# A two-helix minibinder against diphthine synthase

A tyrosine on a loop was the most distinctive residue of this site, offering both an aromatic ring and a hydroxyl group. It belonged to the target, a Bacillota sequence annotated as diphthine synthase, possibly one domain of it. The binder was a 68-residue miniprotein. All structures and binding outcomes here were computed, and none was measured.

Target sequence: MPKYVNKDTLADTLVSTLHLKNKRQAHEAVNALIEEMSSALESGGVIDIAYFGKFYIFDRKSRMGINPVTKEKMEIQATRLPKFKPSQTLKKRCNQSLEEDPAQSDEE

Starting binder: SNAFDKLSPKEKRRMIIVQGVLAALMKALSARRAKKEGTPEAIKEYKEQKKIAKKKVKAARKVLDKDS

Co-folded model of the target and the binder:
């Protein structure tokens, strides 16, 4: 079954992982992490997590397009796109279950 | 001059918390790699990450406890 992760499930994990007193402290830690990651990308920086992957900014240049209302050429503004590049380790992890599961394992 | 020392108190607190979370993550990732691969290099890296996590997680808990 696919695992679903959000701030609340991350906070639950951090209570045990960091041995925190309560979920309030865990939510604060999750929010601090997200703010630091957002700040790094906002600056045009890189988030590099060994064995997981890199978050980075891809700069799309301005280009010419067609205004859908007027049917005339118009400039489409340059944009900055956050992107993720998985590490080879993460790619291998995502494919391990395919190698182990021609018949679904019952030890799970 | 040290870039960390120029941060505001709020920014310093955030960085201590983030470093604790990341150190715990790196410990977990390196532990999994050491178990899977079993090489001396992977085991050595896990031991290093474990030492780092001990210090950084303790610092993060301390900061989080002060504001509770």
């Amino acid at each position: 079954m696919p695992k679903y992760v959000n701030k609340d499930t991350l906070a639950d994990t951090l209570v045990s992982t960091l041995h925190l007193k309560n979920k309030r402290q865990a939510h604060e830690a999750v929010n601090a992490l997200i703010e630091e990651m957002s700040s790094a990308l906002e600056s045009g920086g890189v988030i590099d997590i060994a064995y997981f992957g890199k978050f980075y900014i891809f700069d799309r240049k301005s280009r010419m397009g067609i205004n859908p209302v007027t049917k005339e050429k118009m400039e489409i503004q340059a944009t900055r796109l956050p992107k993720f590049k998985p590490s080879q380790t993460l790619k291998k992890r995502c494919n391990q279950s395919l190698e182990e599961d021609p018949a679904q394992s019952d030890e799970e | 001059s040290n870039a960390f020392d120029k941060l505001s108190p709020k920014e310093k607190r955030r960085m201590i918390i983030v470093q604790g979370v990341l150190a715990a993550l790196m410990k977990a990732l390196s532990a999994r790699r050491a178990k899977k691969e079993g090489t001396p290099e992977a085991i050595k890296e896990y031991k290093e990450q474990k030492k780092i996590a001990k210090k950084k997680v303790k610092a993060a808990r301390k900061v989080l406890d002060k504001d509770s």

The binder's helix 1 ran from the target's acidic Glu28, Glu35 and Glu36, over Ala29, Ala32 and Leu33, to that tyrosine, Tyr51. Helix 2 covered the target's Leu18 and the following loop. Each mutant was compared with the incumbent, the best design up to that point.

## The Leu18 region and Arg93

R61K changed a helix 2 arginine that rested on the target's Leu18 and His19. One would expect this mutant to bind about as tightly as the starting design, which remained the incumbent. The lysine only grazed Leu18, His19 and Leu20, but its retained positive charge may have sufficed here.

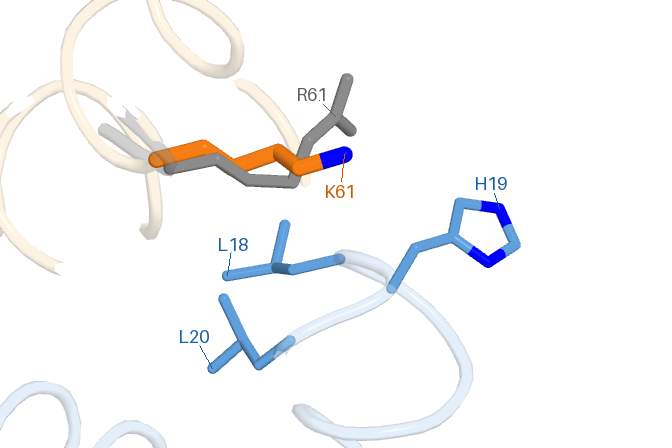
R61K beside Leu18, His19 and Leu20, with the old side chain gray, the new one orange and target residues blue. Dashes in these pictures mark polar contacts in a single prediction; only those that persist from model to model count as bonds in the text.

V57Y replaced another helix 2 residue, a valine touching the target's Leu18. For this binder, the substitution was predicted to hinder binding severely. No reliable pose emerged, possibly because the ring was too bulky for the space.

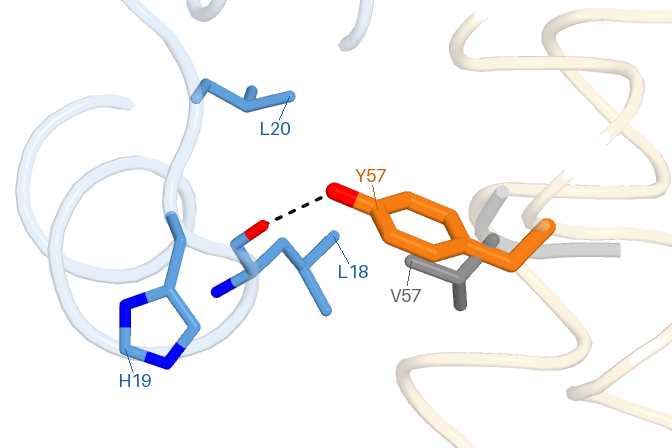
V57Y with the target's Leu18, His19 and Leu20.

R32K altered a helix 1 arginine that lay against the target's Arg93 despite their like charges. The computed takeaway was a sharp deterioration in binding, with no dependable placement of the binder. Flat guanidinium groups can stack on each other, so lysine may have kept the repulsion while losing that compensation.

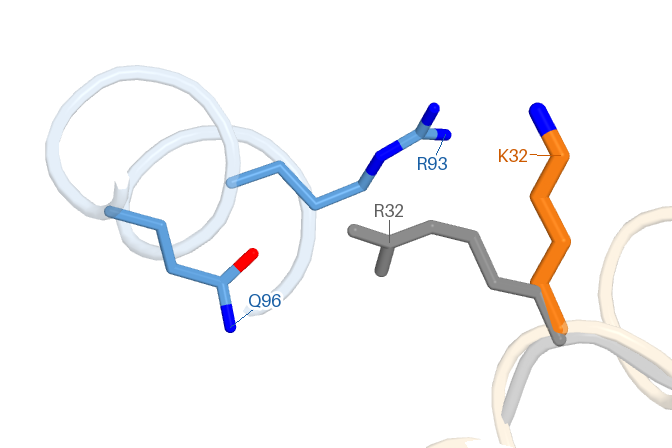
R32K laid onto the earlier design's pose, near the target's Arg93 and Gln96.

V57I returned to the valine on the target's Leu18. One would expect this mutant to bind more tightly, and it became the incumbent. Isoleucine touched the same leucine, and its extra carbon probably filled the space better without tyrosine's bulk.

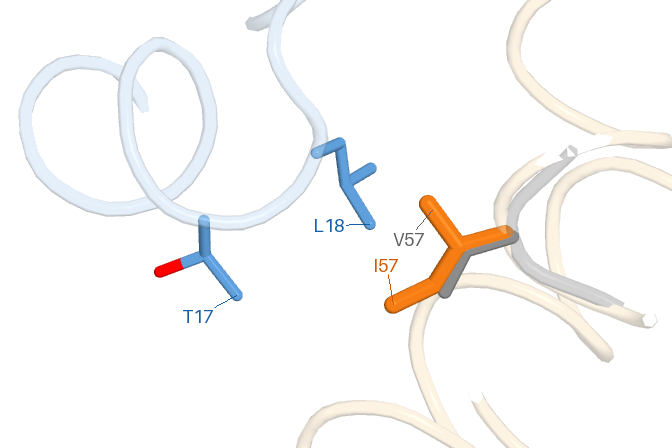
V57I with the target's Thr17 and Leu18.

R61L put leucine in place of the arginine over the target's Leu18 and His19. The modelling had this hindering binding greatly, leaving no trustworthy pose. Leucine may have lacked the reach or polar tip that this loop called for.

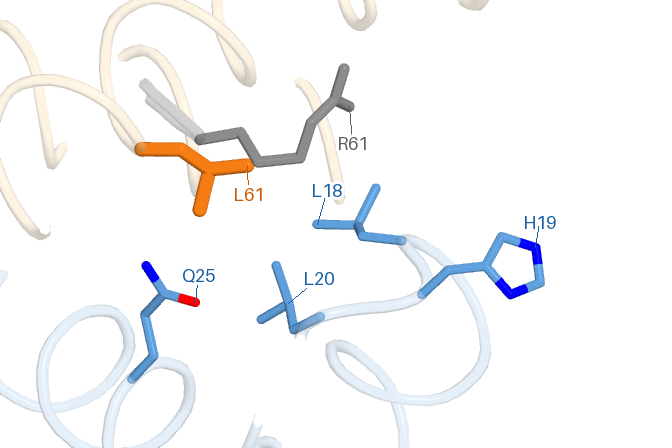
R61L with the target's Leu18, His19, Leu20 and Gln25.

R61K was then tested at that same Leu18 and His19 contact, now alongside Ile57. Predicted binding deteriorated steeply, and the complex could not be modelled with confidence. Charge alone was apparently insufficient in this background, although the contacts did not explain why lysine had been tolerated earlier.

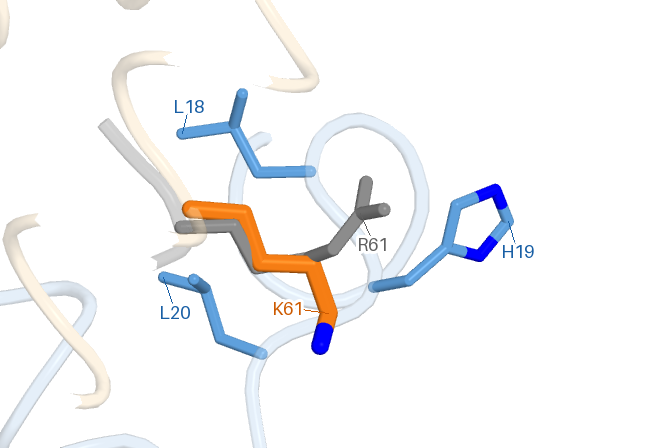
R61K in the Ile57 background, with the target's Leu18, His19 and Leu20.

## Helix 1 and the stretch from Glu28 to Glu36

L22R placed a charge where the binder's leucine met the target's Leu33. One would expect far weaker binding than the incumbent's. No convincing pose was found, consistent with the cost of pressing a charged group into a hydrophobic patch.

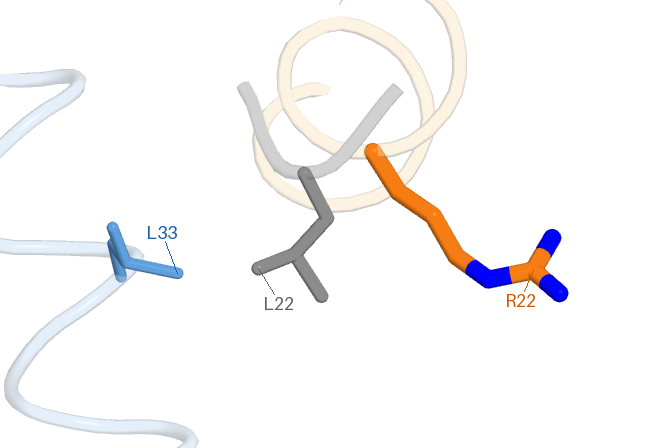
R22 replacing leucine in L22R, beside the target's Leu33.

R14N shortened an arginine that lay across the target's Ala32 and Glu35 and formed a salt bridge with Glu36. For this binder, the change was computed to hinder binding badly, and its placement became uncertain. Short, neutral asparagine presumably replaced neither the packing nor the charge pairing.

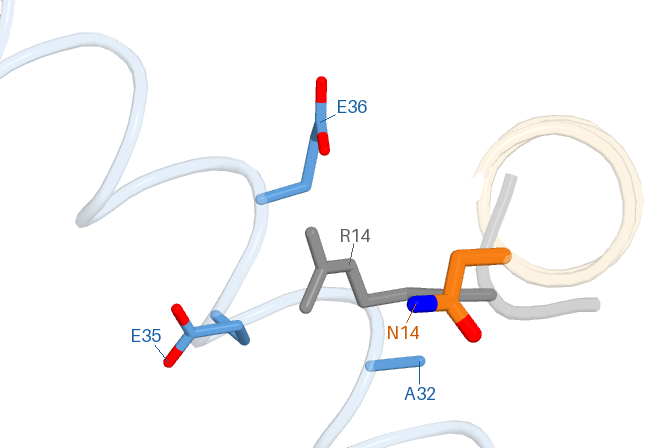
R14N with the target's Ala32, Glu35 and Glu36.

R13Y exchanged the neighboring arginine, the salt-bridge partner of the target's Glu28. The takeaway was a large predicted loss of binding. The mutant had no credible pose, plausibly because tyrosine could not balance the glutamate's charge.

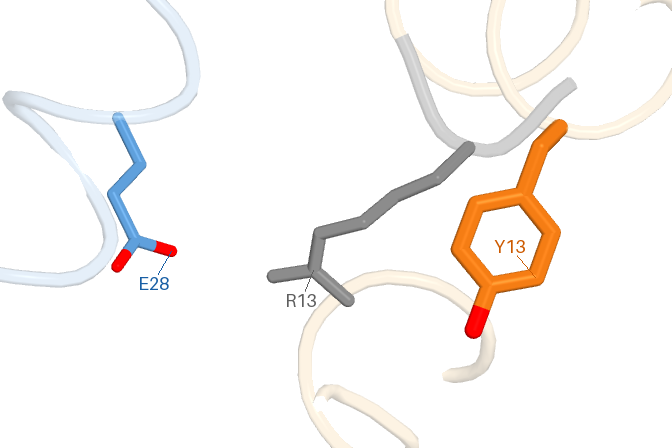
R13Y with the target's Glu28.

V21I enlarged a helix 1 valine that sat on the target's Leu14. One would expect this mutant to bind more weakly. Isoleucine kept Leu14 and also reached Ala29 and Leu33, but the binder's Leu22 lost its hold on Leu33. The added carbon may have crowded a well-filled patch, so more contact need not mean a better fit.

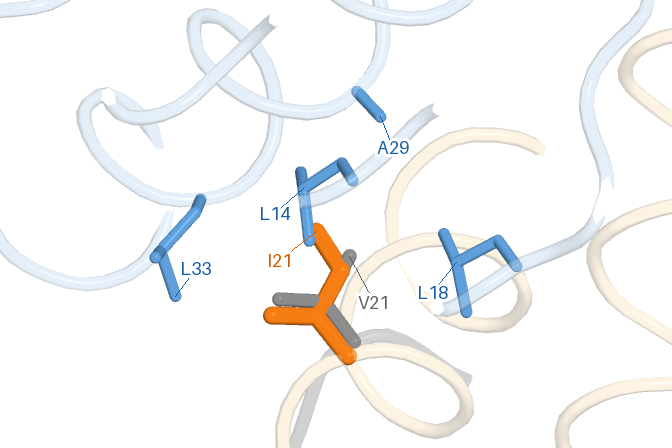
V21I with the target's Leu14, Leu18, Ala29 and Leu33.

## The Tyr51 loop and nearby Leu33

M26E replaced a helix 1 methionine lying on the target's Ala50 and Tyr51. The substitution was predicted to help binding and joined V57I in the incumbent. Glutamate merely brushed Ile49 and Ala50. Elsewhere, the binder's Asp65 gained a salt bridge to the target's Lys21, while Arg61 lost contact with the target's His19. The local contacts did not account for the gain.

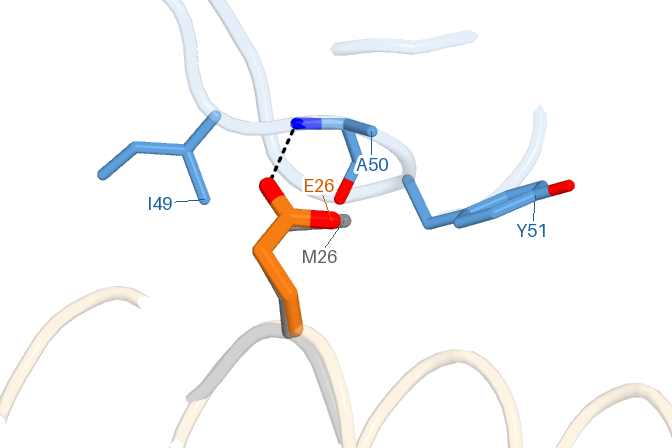
M26E with the target's Ile49, Ala50 and Tyr51.

L22A trimmed the leucine that covered the target's Leu33. Computed binding deteriorated. Alanine made no lasting target contact, and the binder's Glu45 slipped off Tyr51, though Arg61 regained His19. Together with L22R, this suggested that the position needed both size and hydrophobic character.

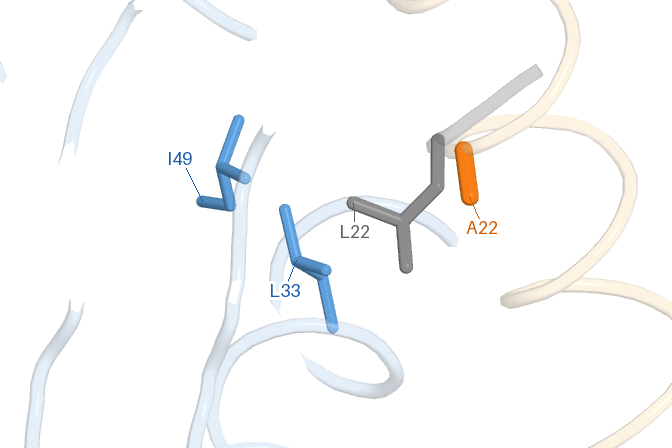
L22A with the target's Leu33 and Ile49.

S30T added a methyl group to a helix 1 serine that had no persistent target contact. One would expect tighter binding from this mutant, and it became the incumbent. Threonine settled against the target's Tyr51, while the binder's Leu29 lost contact with that residue. The methyl group probably gave the ring a snugger surface.

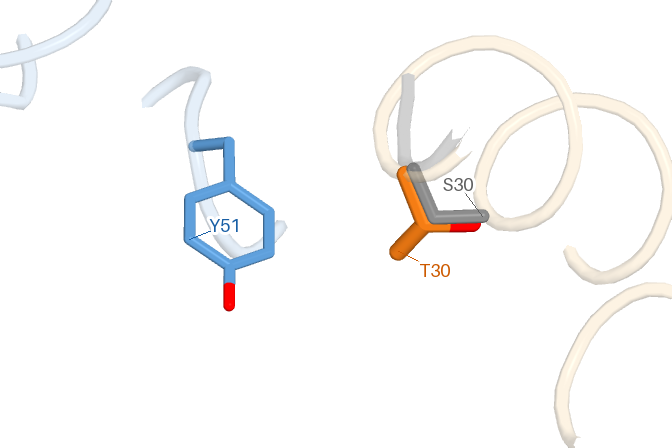
S30T with the target's Tyr51.

## The center and rims of the interface

I17E changed a helix 1 isoleucine nestled against the target's Glu28, Ala29 and Ala32. For this binder, it was predicted to hinder binding drastically, and no reliable complex resulted. A carboxylate was probably doubly unsuitable, being hard to bury on the alanines and repelled by Glu28.

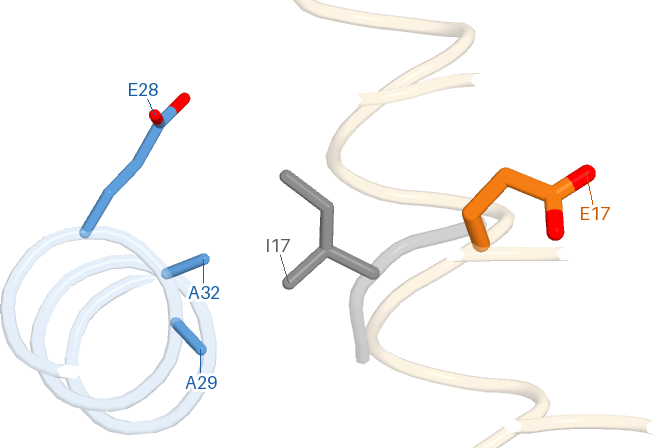
I17E laid onto the earlier design's pose, with the target's Glu28, Ala29 and Ala32.

A60M lengthened a helix 2 alanine that had no regular contact with the target. Predicted binding held steady, and the incumbent stayed. Methionine reached the target's Leu18, as did the binder's Ala24, but with Ile57 already there, further coverage may have added little.

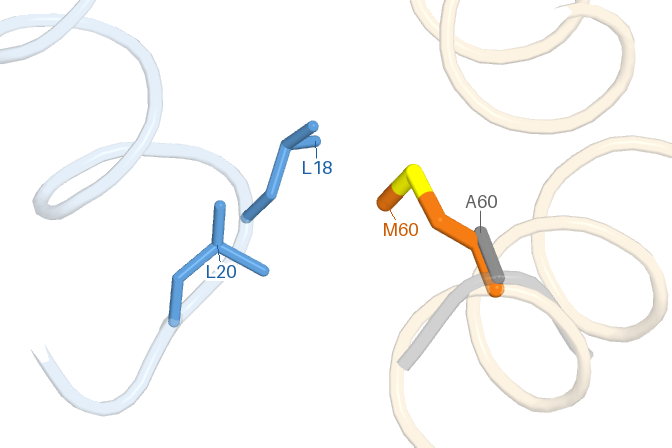
A60M with the target's Leu18 and Leu20.

R33Y replaced a helix 1 arginine that both leaned on the target's Tyr51 and hydrogen-bonded to it. One would expect about the same affinity as the incumbent's, and the substitution was not kept. The new tyrosine still lay against Tyr51 without the hydrogen bond, so ring packing may have made up the difference.

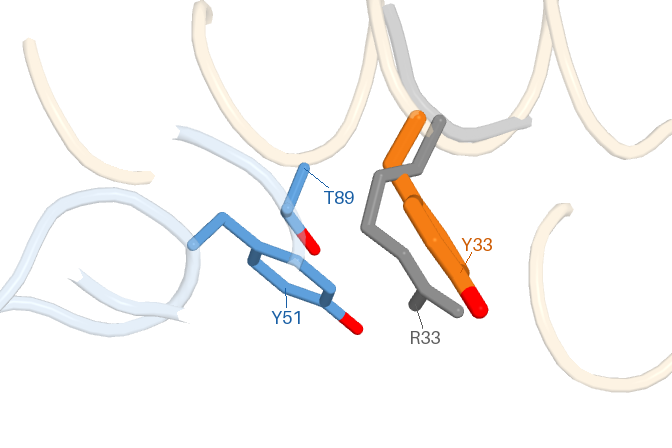
R33Y with the target's Tyr51 and Thr89.

R13Y again removed the arginine paired with the target's Glu28, this time with M26E and S30T also present. The modelling had it hindering binding, though less severely than before. Tyrosine found no steady partner, the binder's Asp67 came close to the like-charged Glu28, and Asp65 stopped packing on the target's Lys21. Both tests pointed to the value of a positive charge here.

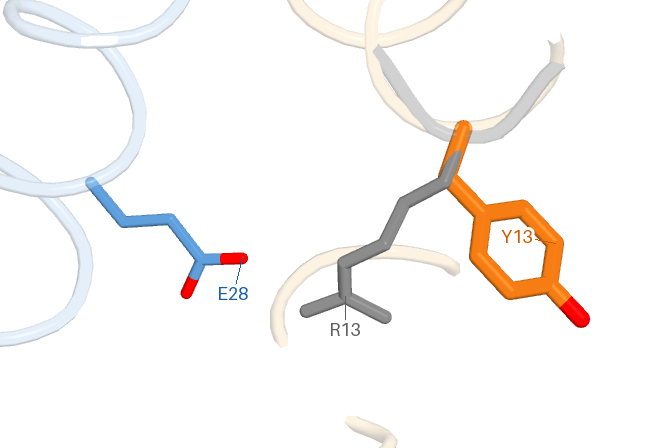
R13Y in the later background, with the target's Glu28.

A24S gave a hydroxyl to a helix 1 alanine that just skimmed the target's Leu18. The computed takeaway was that binding held steady, so the incumbent was unchanged. Serine only grazed Thr17 and Leu18, probably too lightly for its polarity to matter.

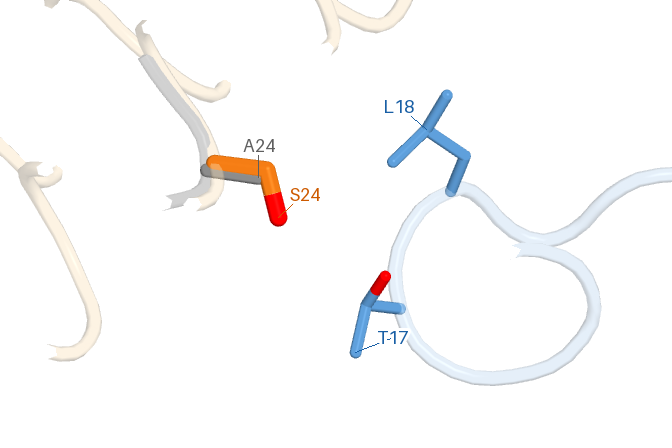
A24S with the target's Thr17 and Leu18.

## The assembled interface

The best design overall carried V57I+M26E+S30T. It was predicted to bind far better than the starting design, with a confidently modelled interface.

Final binder: SNAFDKLSPKEKRRMIIVQGVLAALEKALTARRAKKEGTPEAIKEYKEQKKIAKKKIKAARKVLDKDS

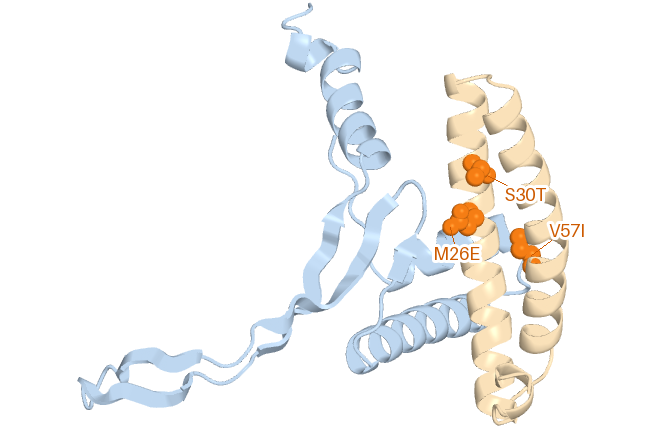
The whole final complex, with the target pale blue, the binder pale orange and the side chains that differ from the start as orange spheres.

The predictions favored a closely fitted hydrophobic center: the binder's Ile17 on the target's Ala29 and Ala32, Val21 on Leu14, Leu22 on Leu33 and Ile57 on Leu18. Val18 also lay in this patch but was not varied. Size mattered in both directions, since isoleucine was preferred to valine at 57 and valine to isoleucine at 21.

Around that center, they favored arginines at binder positions 13 and 14 for the target's Glu28, Glu35 and Glu36, at 32 against Arg93, and at 61, where the final model showed a hydrogen bond to the backbone of Leu18. Near the target's Tyr51, they preferred threonine at 30 and, less explicably, glutamate at 26, while accepting arginine or tyrosine at 33. Positions 24 and 60 tolerated the substitutions tried.

The predictions argued against charge at binder positions 17 and 22, alanine at 22, tyrosine at 57, and neutral replacements for the arginines at 13, 14 and 61. Even lysine was an unreliable stand-in for arginine at 32 and 61.